Designing a nanobody against a RelE/StbE family toxin

How does a binder grip a largely helical surface where oily side chains sit among charged ones? Burying hydrocarbon is generally favourable, but a polar group stripped of water needs a new partner. That is the problem posed by our target, a bacterial type II toxin-antitoxin mRNA interferase of the RelE/StbE family.

The target sequence: MARYTLDIKPSARKELERLSDKLLANLVSRIDGLVVSPRPSACKKLRGYKDLWRIRFGDHRIVYIIDDDHKTVSVTRIAHRRDVYEQ

The starting nanobody: DVQLVESGGGLVQPGGSLRLSCAASGFTLRDALNGWFRQAPGKEREFIGAIRRGSDTTYYEVSEKGRFTISRDNSKNTLYLQMNSLRPEDTAVYYCAAIFVGGSGGFSSYWGQGTLVTVSS

This is the structural model for those sequences.
């Protein structure tokens, strides 16, 4: 079973540190799941970006990059769904 | 050195119960967010639940509510998963994890090697 290296970018790290412990526990399990399965069934590739992906978890989006050559998943954002409604 | 070692897995009949242990060394469990996860063959790793840093507050995935109980014995530096009313679909390798967040070290997670639970008649 392939295992990827997990890289949490500073922007995502700041967003994780602001979460309640309850939400953090659930969200981290989704992030760590990407180490084993970087393309879970619920993932979506973001248009216009090479290897940029997202998965939803409740009212949040986890945005990440997959590098299959180096076996790395880089989490770039933990975004609340409400933050995208102001168009 | 951070180390987590799961134990207590094995073969159990449907409807049965099993208690898993996760012994931690190299750190104090209470200082980290501790979680239980499982992975069945061909499936994604699934979150079961977690116990909060510095308290006994627990969180569970909704689908496992009422059957599984997480506890921690701080004097033994050991995390437990009590599983009741087991079903064949609970067959999986079970993992514990320690999750460190904040401070200058940022985010990291550490995992055990897993313990196999087989639910079969």
């Amino acid at each position: 079973m392939a295992r990827y290296t997990l890289d949490i970018k500073p922007s995502a790290r700041k967003e994780l540190e602001r979460l309640s412990d309850k939400l953090l526990a659930n969200l981290v399990s989704r992030i760590d799941g990407l180490v084993v399965s970087p393309r879970p069934s619920a993932c979506k590739k973001l248009r216009g970006y090479k290897d940029l992906w997202r998965i939803r978890f409740g009212d949040h989006r986890i945005v990440y990059i997959i590098d299959d050559d180096h076996k790395t998943v880089s989490v770039t954002r933990i975004a609340h769904r409400r933050d995208v409604y102001e168009q | 050195d951070v180390q987590l070692v799961e134990s207590g897995g094995g073969l159990v009949q449907p409807g049965g119960s099993l208690r898993l242990s996760c012994a931690a060394s190299g750190f104090t469990l209470r200082d980290a967010l501790n979680g239980w996860f499982r992975q069945a063959p061909g499936k994604e790793r699934e979150f079961i639940g977690a116990i909060r840093r510095g308290s006994d507050t627990t969180y569970y995935e909704v689908s496992e509510k009422g059957r599984f109980t997480i506890s921690r014995d701080n004097s033994k530096n050991t995390l437990y998963l009590q599983m009741n009313s087991l079903r064949p679909e609970d067959t999986a390798v079970y993992y514990c994890a320690a999750i460190f967040v904040g401070g200058s070290g940022g985010f990291s997670s550490y995992w055990g090697q897993g313990t196999l639970v087989t639910v079969s008649s």

Residues are numbered sequentially along each chain, without an antibody numbering scheme. All structures and effects on binding here are computed, and none has been tested by experiment. Each round is compared with the reference, the best design so far. At first this is the starting nanobody, which cannot be placed reliably on the target.

1. Would V101I be a step backward for this binder? Prediction: no, more like standing still. Isoleucine adds a carbon to this CDR3 side chain, but neither version settles into a clear binding position, so there are no contacts to compare. Val101 stays.

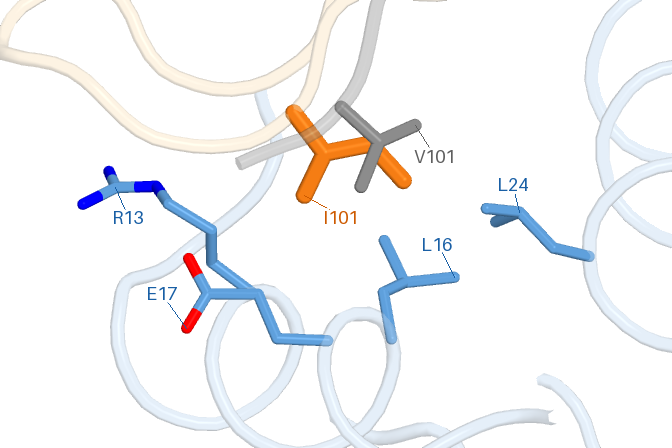
V101I near target Arg13, Leu16, Glu17 and Leu24, with the old side chain gray, the new one orange and target residues blue. Only one of the repeated predictions is pictured each time, with dashes for its possible hydrogen bonds; the description keeps to bonds found in a majority of the models.

2. Does L33W make a better or a worse binder? Prediction: a worse one. Tryptophan may be too bulky for this CDR1 position, though with both placements uncertain that is only a guess. Leu33 stays.

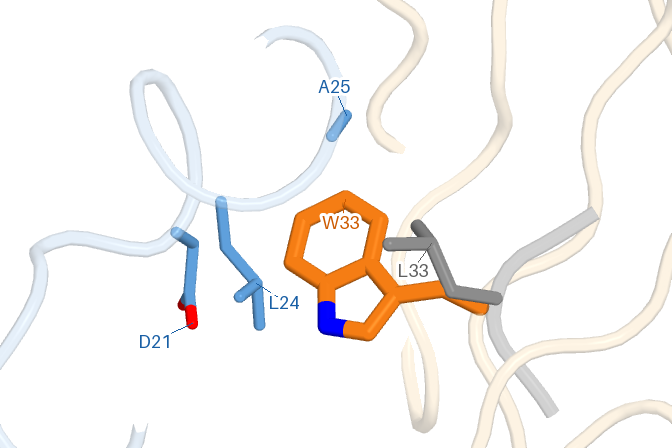
L33W beside target Asp21, Leu24 and Ala25.

3. With R53K/F107V, would the binder hold the target more firmly? Prediction: no, about as firmly as before. CDR2 keeps a positive charge while CDR3 loses an aromatic ring, and the complex remains unresolved. The pair is set aside.

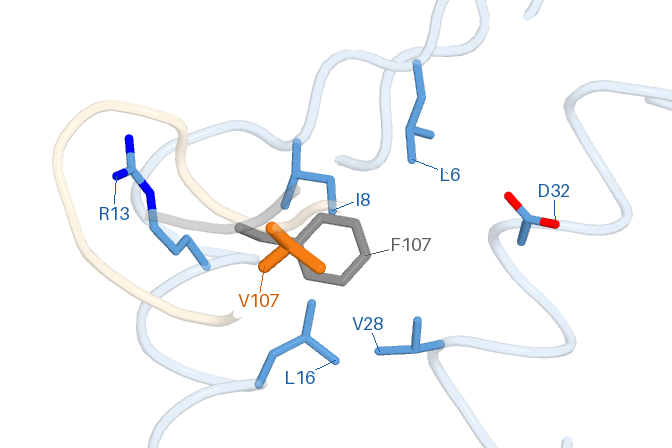
F107V among target Leu6, Ile8, Leu16 and Val28.

4. What's the verdict on R53K alone? Prediction: favourable; binding improves. The nanobody now has a credible placement, yet its Lys53 in CDR2 makes no lasting contact with the target, so direct contacts do not explain the gain. This variant becomes the reference.

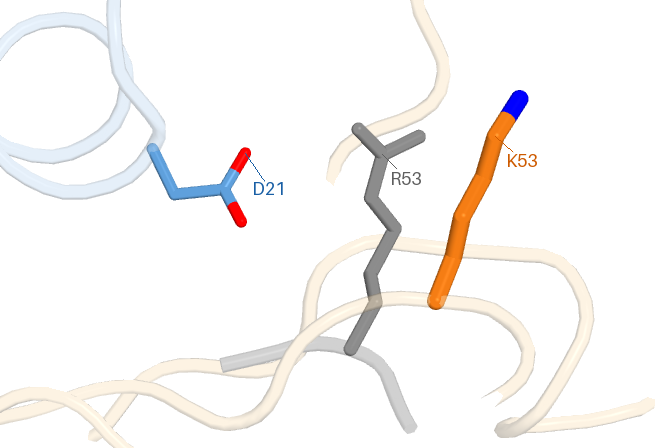
R53K shown with target Asp21.

5. Does V101I/G103P tend to improve or spoil binding? Prediction: it spoils it badly. In the reference CDR3, Val101 rests against target Leu16, Glu17 and Leu24, and Gly103 grazes Glu17. The variant has no dependable placement. Since V101I is neutral in round 1, proline stiffening the loop is the likelier cause, but it is not tested alone. Both mutations are dropped.

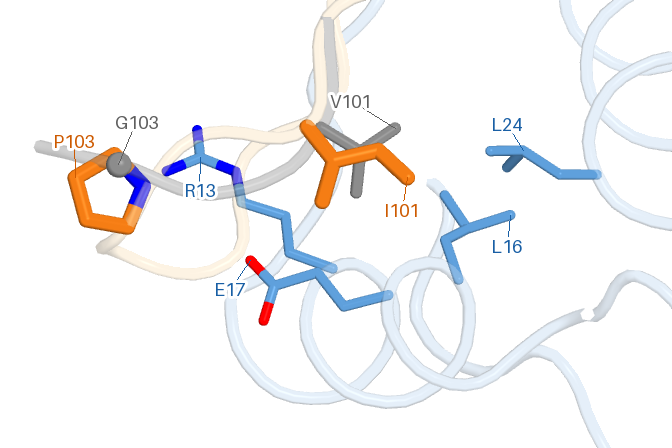
V101I/G103P laid onto the earlier design's pose, near target Arg13, Leu16, Glu17 and Leu24.

6. Would you keep R52S/F107Y or drop it? Prediction: keep it; binding improves. In CDR2, Ser52 hydrogen-bonds to target Asp21, replacing the arginine's salt bridge. In CDR3, Tyr107 retains phenylalanine's packing against target Ile8, Leu16 and Val28, adds Leu6 and Ile31, and hydrogen-bonds to Asp32. A ring tipped with a hydroxyl plausibly suits an oily patch with an acidic edge. Elsewhere, binder Tyr59 and Tyr60 engage target Lys22 and binder Ser109 bonds to Asp32, while binder Glu44 and Arg45 lose salt bridges. Neither mutation can take sole credit, and both enter the reference.

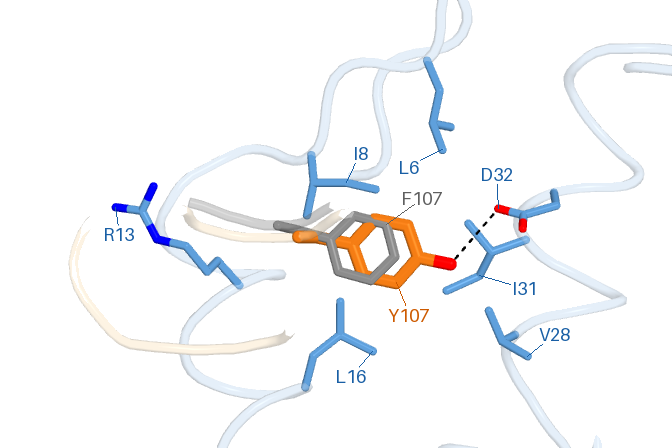
F107Y among target Leu6, Ile8, Leu16, Val28, Ile31 and Asp32.

7. Would Y107G be a step backward? Prediction: no, it stays about level. Glycine gives up the ring's packing and hydrogen bond, and only brushes target Ile8. The contacts with target Lys22 from binder Tyr59 and Tyr60 go too. However, binder Arg45 gains bonds to target Ser29 and Asp32, which may compensate. The reference keeps Tyr107.

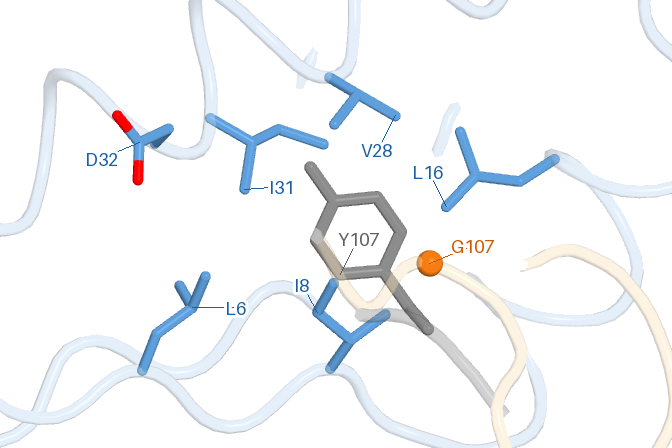
Y107G facing target Ile8, Leu16, Val28, Ile31 and Asp32.

8. Is the binder better or worse with S52W? Prediction: far worse. The small serine bonded to target Asp21 gives way to a large ring, and the nanobody can no longer be placed with confidence. Flexible arginine fits here in earlier designs, so rigid bulk may be the trouble. Ser52 stays.

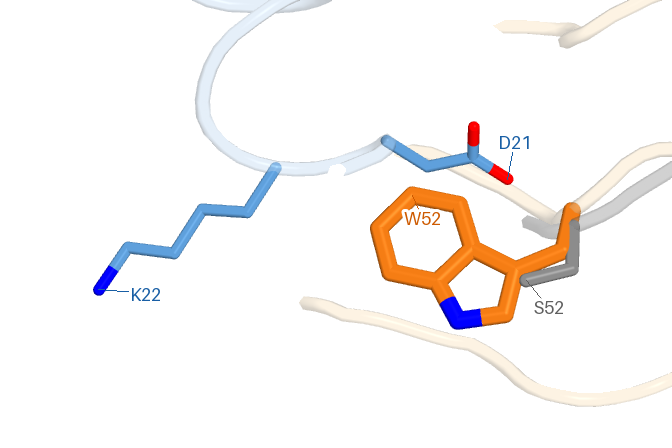
S52W beside target Asp21 and Lys22.

9. Would Y107M give a firmer hold? Prediction: no, much the same hold. Methionine still lies against target Leu16, Val28 and Ile31, suggesting that a flexible nonpolar chain can stand in for the ring. Hydrogen bonds to target Asp32 are lost, while the CDR3 backbone gains others to target Arg13 and Ile8. The reference is unchanged.

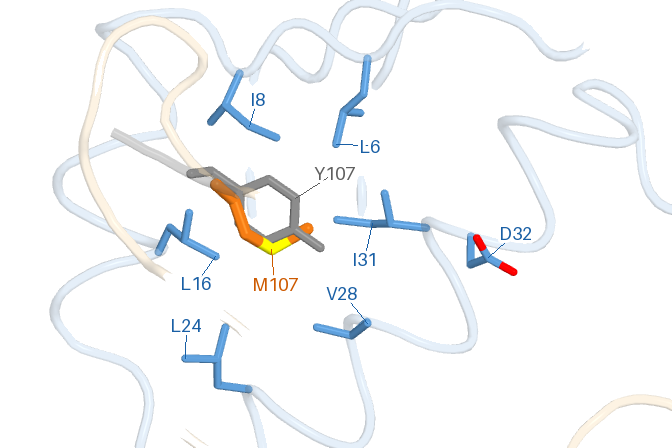
Y107M among target Ile8, Leu16, Val28, Ile31 and Asp32.

10. What's the verdict on Y107D? Prediction: unfavourable, with weaker binding. Aspartate trades tyrosine's nonpolar contacts for a salt bridge with target Arg13, but also sits near the like charge of target Glu17. Because glycine is tolerated here, the negative charge is a better explanation than the missing ring. Tyr107 remains.

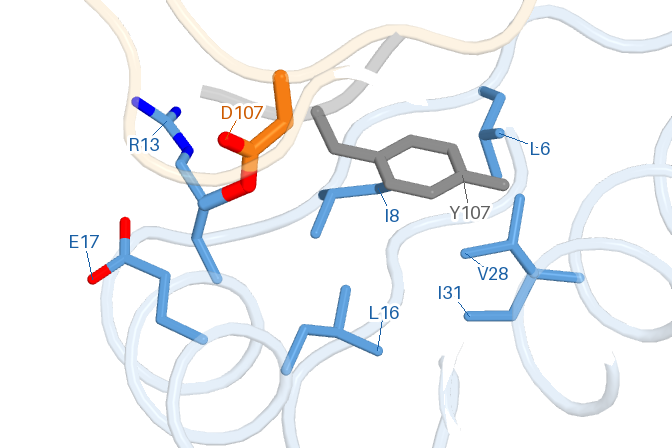
Y107D near target Arg13, Leu16, Glu17 and Val28.

11. Does G105R tend to improve or spoil binding? Prediction: it tends to improve it. The CDR3 glycine has no stable target contact, and arginine merely skims target Ile8 and Arg13. The backbone of neighbouring Ser104 gains a hydrogen bond to that Arg13, while binder Glu61 and Ile99 lose contact with target Asn26 and Leu24 respectively. The benefit may therefore come through loop shape. Arg105 joins the reference.

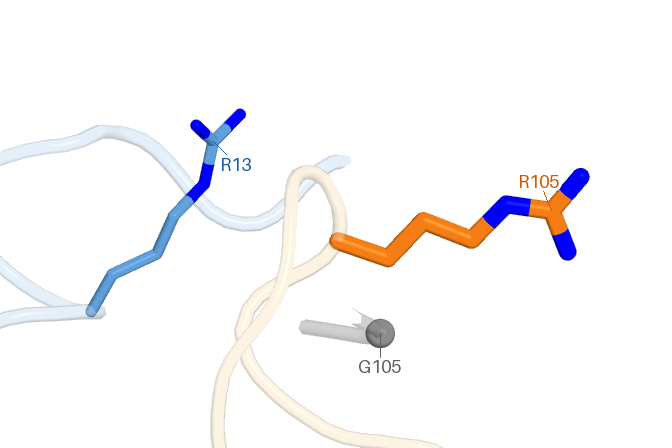
G105R near target Arg13, with the old binder laid onto the new pose.

12. Would you keep V101N/S109I or drop it? Prediction: drop it; binding suffers. Both sites lie in CDR3. Asn101 scarcely reaches target Leu24, where valine packs, and Ile109 replaces serine's hydrogen bond to target Asp32 with packing against Val28 and Asp32. Binder Tyr107 also loses its bond to that aspartate. Either swap in polarity could be responsible.

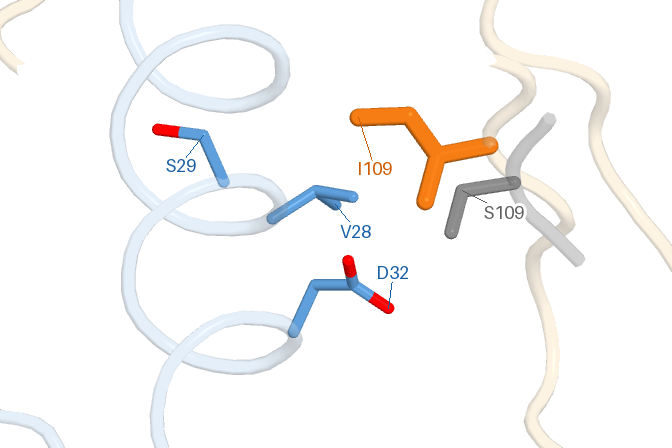
S109I beside target Val28, Ser29 and Asp32.

13. Would A50Y/S109K be a step backward? Prediction: yes, binding worsens sharply. In the reference, Ala50 of CDR2 lightly touches target Ala25, and binder Ser109 bonds to target Asp32. Lysine could in principle pair with that acid, but the variant finds no convincing placement. Crowding by either larger side chain is possible, and neither is kept.

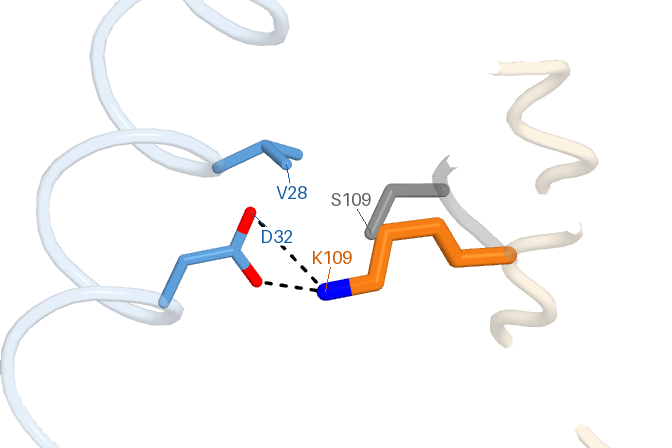
S109K beside target Val28 and Asp32.

14. Does G106R/Y107F make a better or a worse binder? Prediction: a much worse one. In CDR3, Gly106 brushes target Arg13 and Leu16, whereas Arg106 forms a salt bridge with target Asp7 and brings positive charge close to Arg13. Phe107 holds only target Leu16 and Val28, and binder Ser104 loses its backbone bond. Repulsion and a displaced loop may both contribute, but the mutations are not separated. The reference stands.

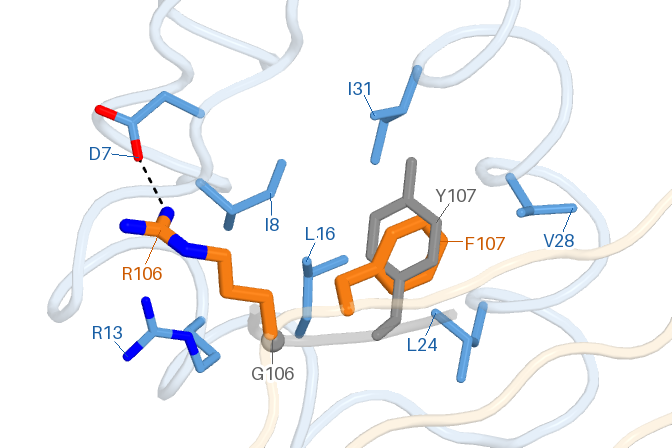
G106R/Y107F among target Asp7, Arg13, Leu16 and Val28.

15. With S108A, would the binder hold on more firmly? Prediction: no, less firmly. Neither residue at this CDR3 position steadily contacts the target. Yet binder Ser104 loses its bond to target Arg13, and binder Tyr107 leaves target Ile31, hinting that the serine helps organize the loop. Ser108 stays.

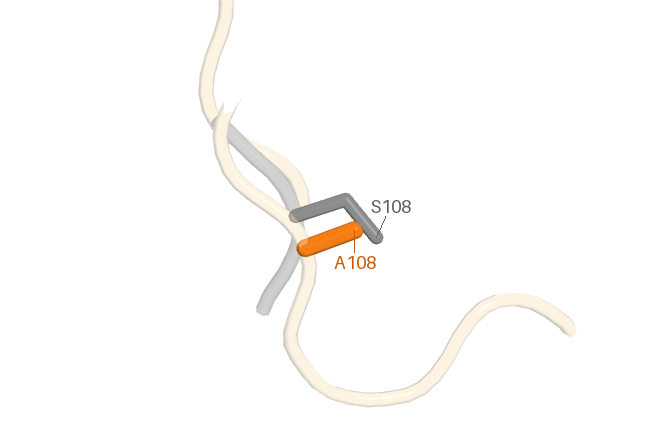
S108A, with no target residue close enough to be drawn.

16. What's the verdict on V101N alone? Prediction: unfavourable; binding weakens. Valine's packing against target Leu24 again fades to a glancing touch, and a polar amide seems a poor partner for leucine. Binder Ile99 picks up contact with Leu24, apparently without making up the loss. Val101 stays.

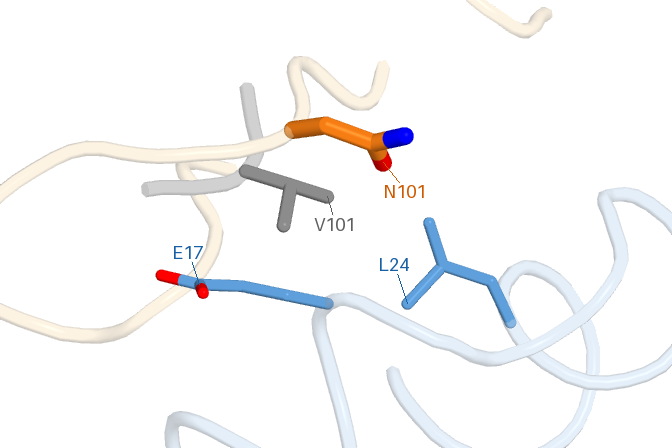
V101N near target Glu17 and Leu24.

The best design overall comes from round 11. It carries R52S/R53K/G105R/F107Y and is predicted to bind far better than the start, with moderate confidence in the modelled interface.

Its sequence: DVQLVESGGGLVQPGGSLRLSCAASGFTLRDALNGWFRQAPGKEREFIGAISKGSDTTYYEVSEKGRFTISRDNSKNTLYLQMNSLRPEDTAVYYCAAIFVGGSRGYSSYWGQGTLVTVSS

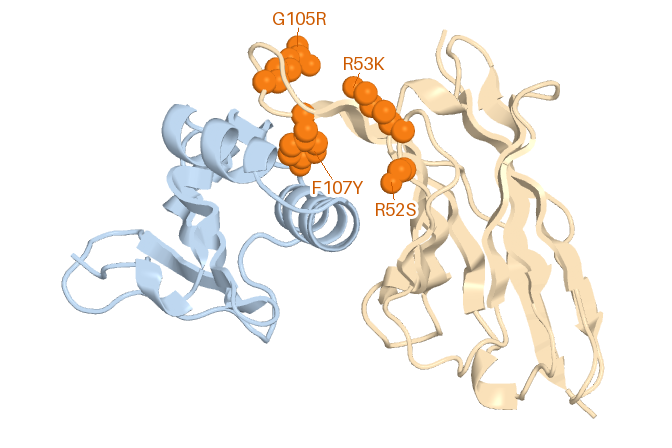
The final complex, with the target pale blue, the binder pale orange and the side chains changed by R52S/R53K/G105R/F107Y as orange spheres.

So what does this target want? The predictions favor nonpolar cover for its helical face around Leu24, Ala25 and Val28, supplied by binder Leu33, Phe37, Phe47, Ile99 and Val101. Binder Tyr107 spans target Ile8, Leu16, Val28 and Ile31, although methionine and even glycine fare comparably as other contacts shift.

Around that core, the models favor hydrogen-bonding partners: binder Ser52 for target Asp21, binder Tyr107, Ser109 and Trp111 for target Asp32, and the backbones of binder Tyr60 and Ser104 for target Lys22 and Arg13. They also prefer Lys53, Arg105 and Ser108 in the binder, despite little or no direct contact.

The predictions argue against tryptophan at binder positions 33 and 52, asparagine at 101 and negative charge at 107. Tyrosine at 50, proline at 103, arginine at 106 and isoleucine or lysine at 109 are suspect too, though each is tested only alongside another mutation.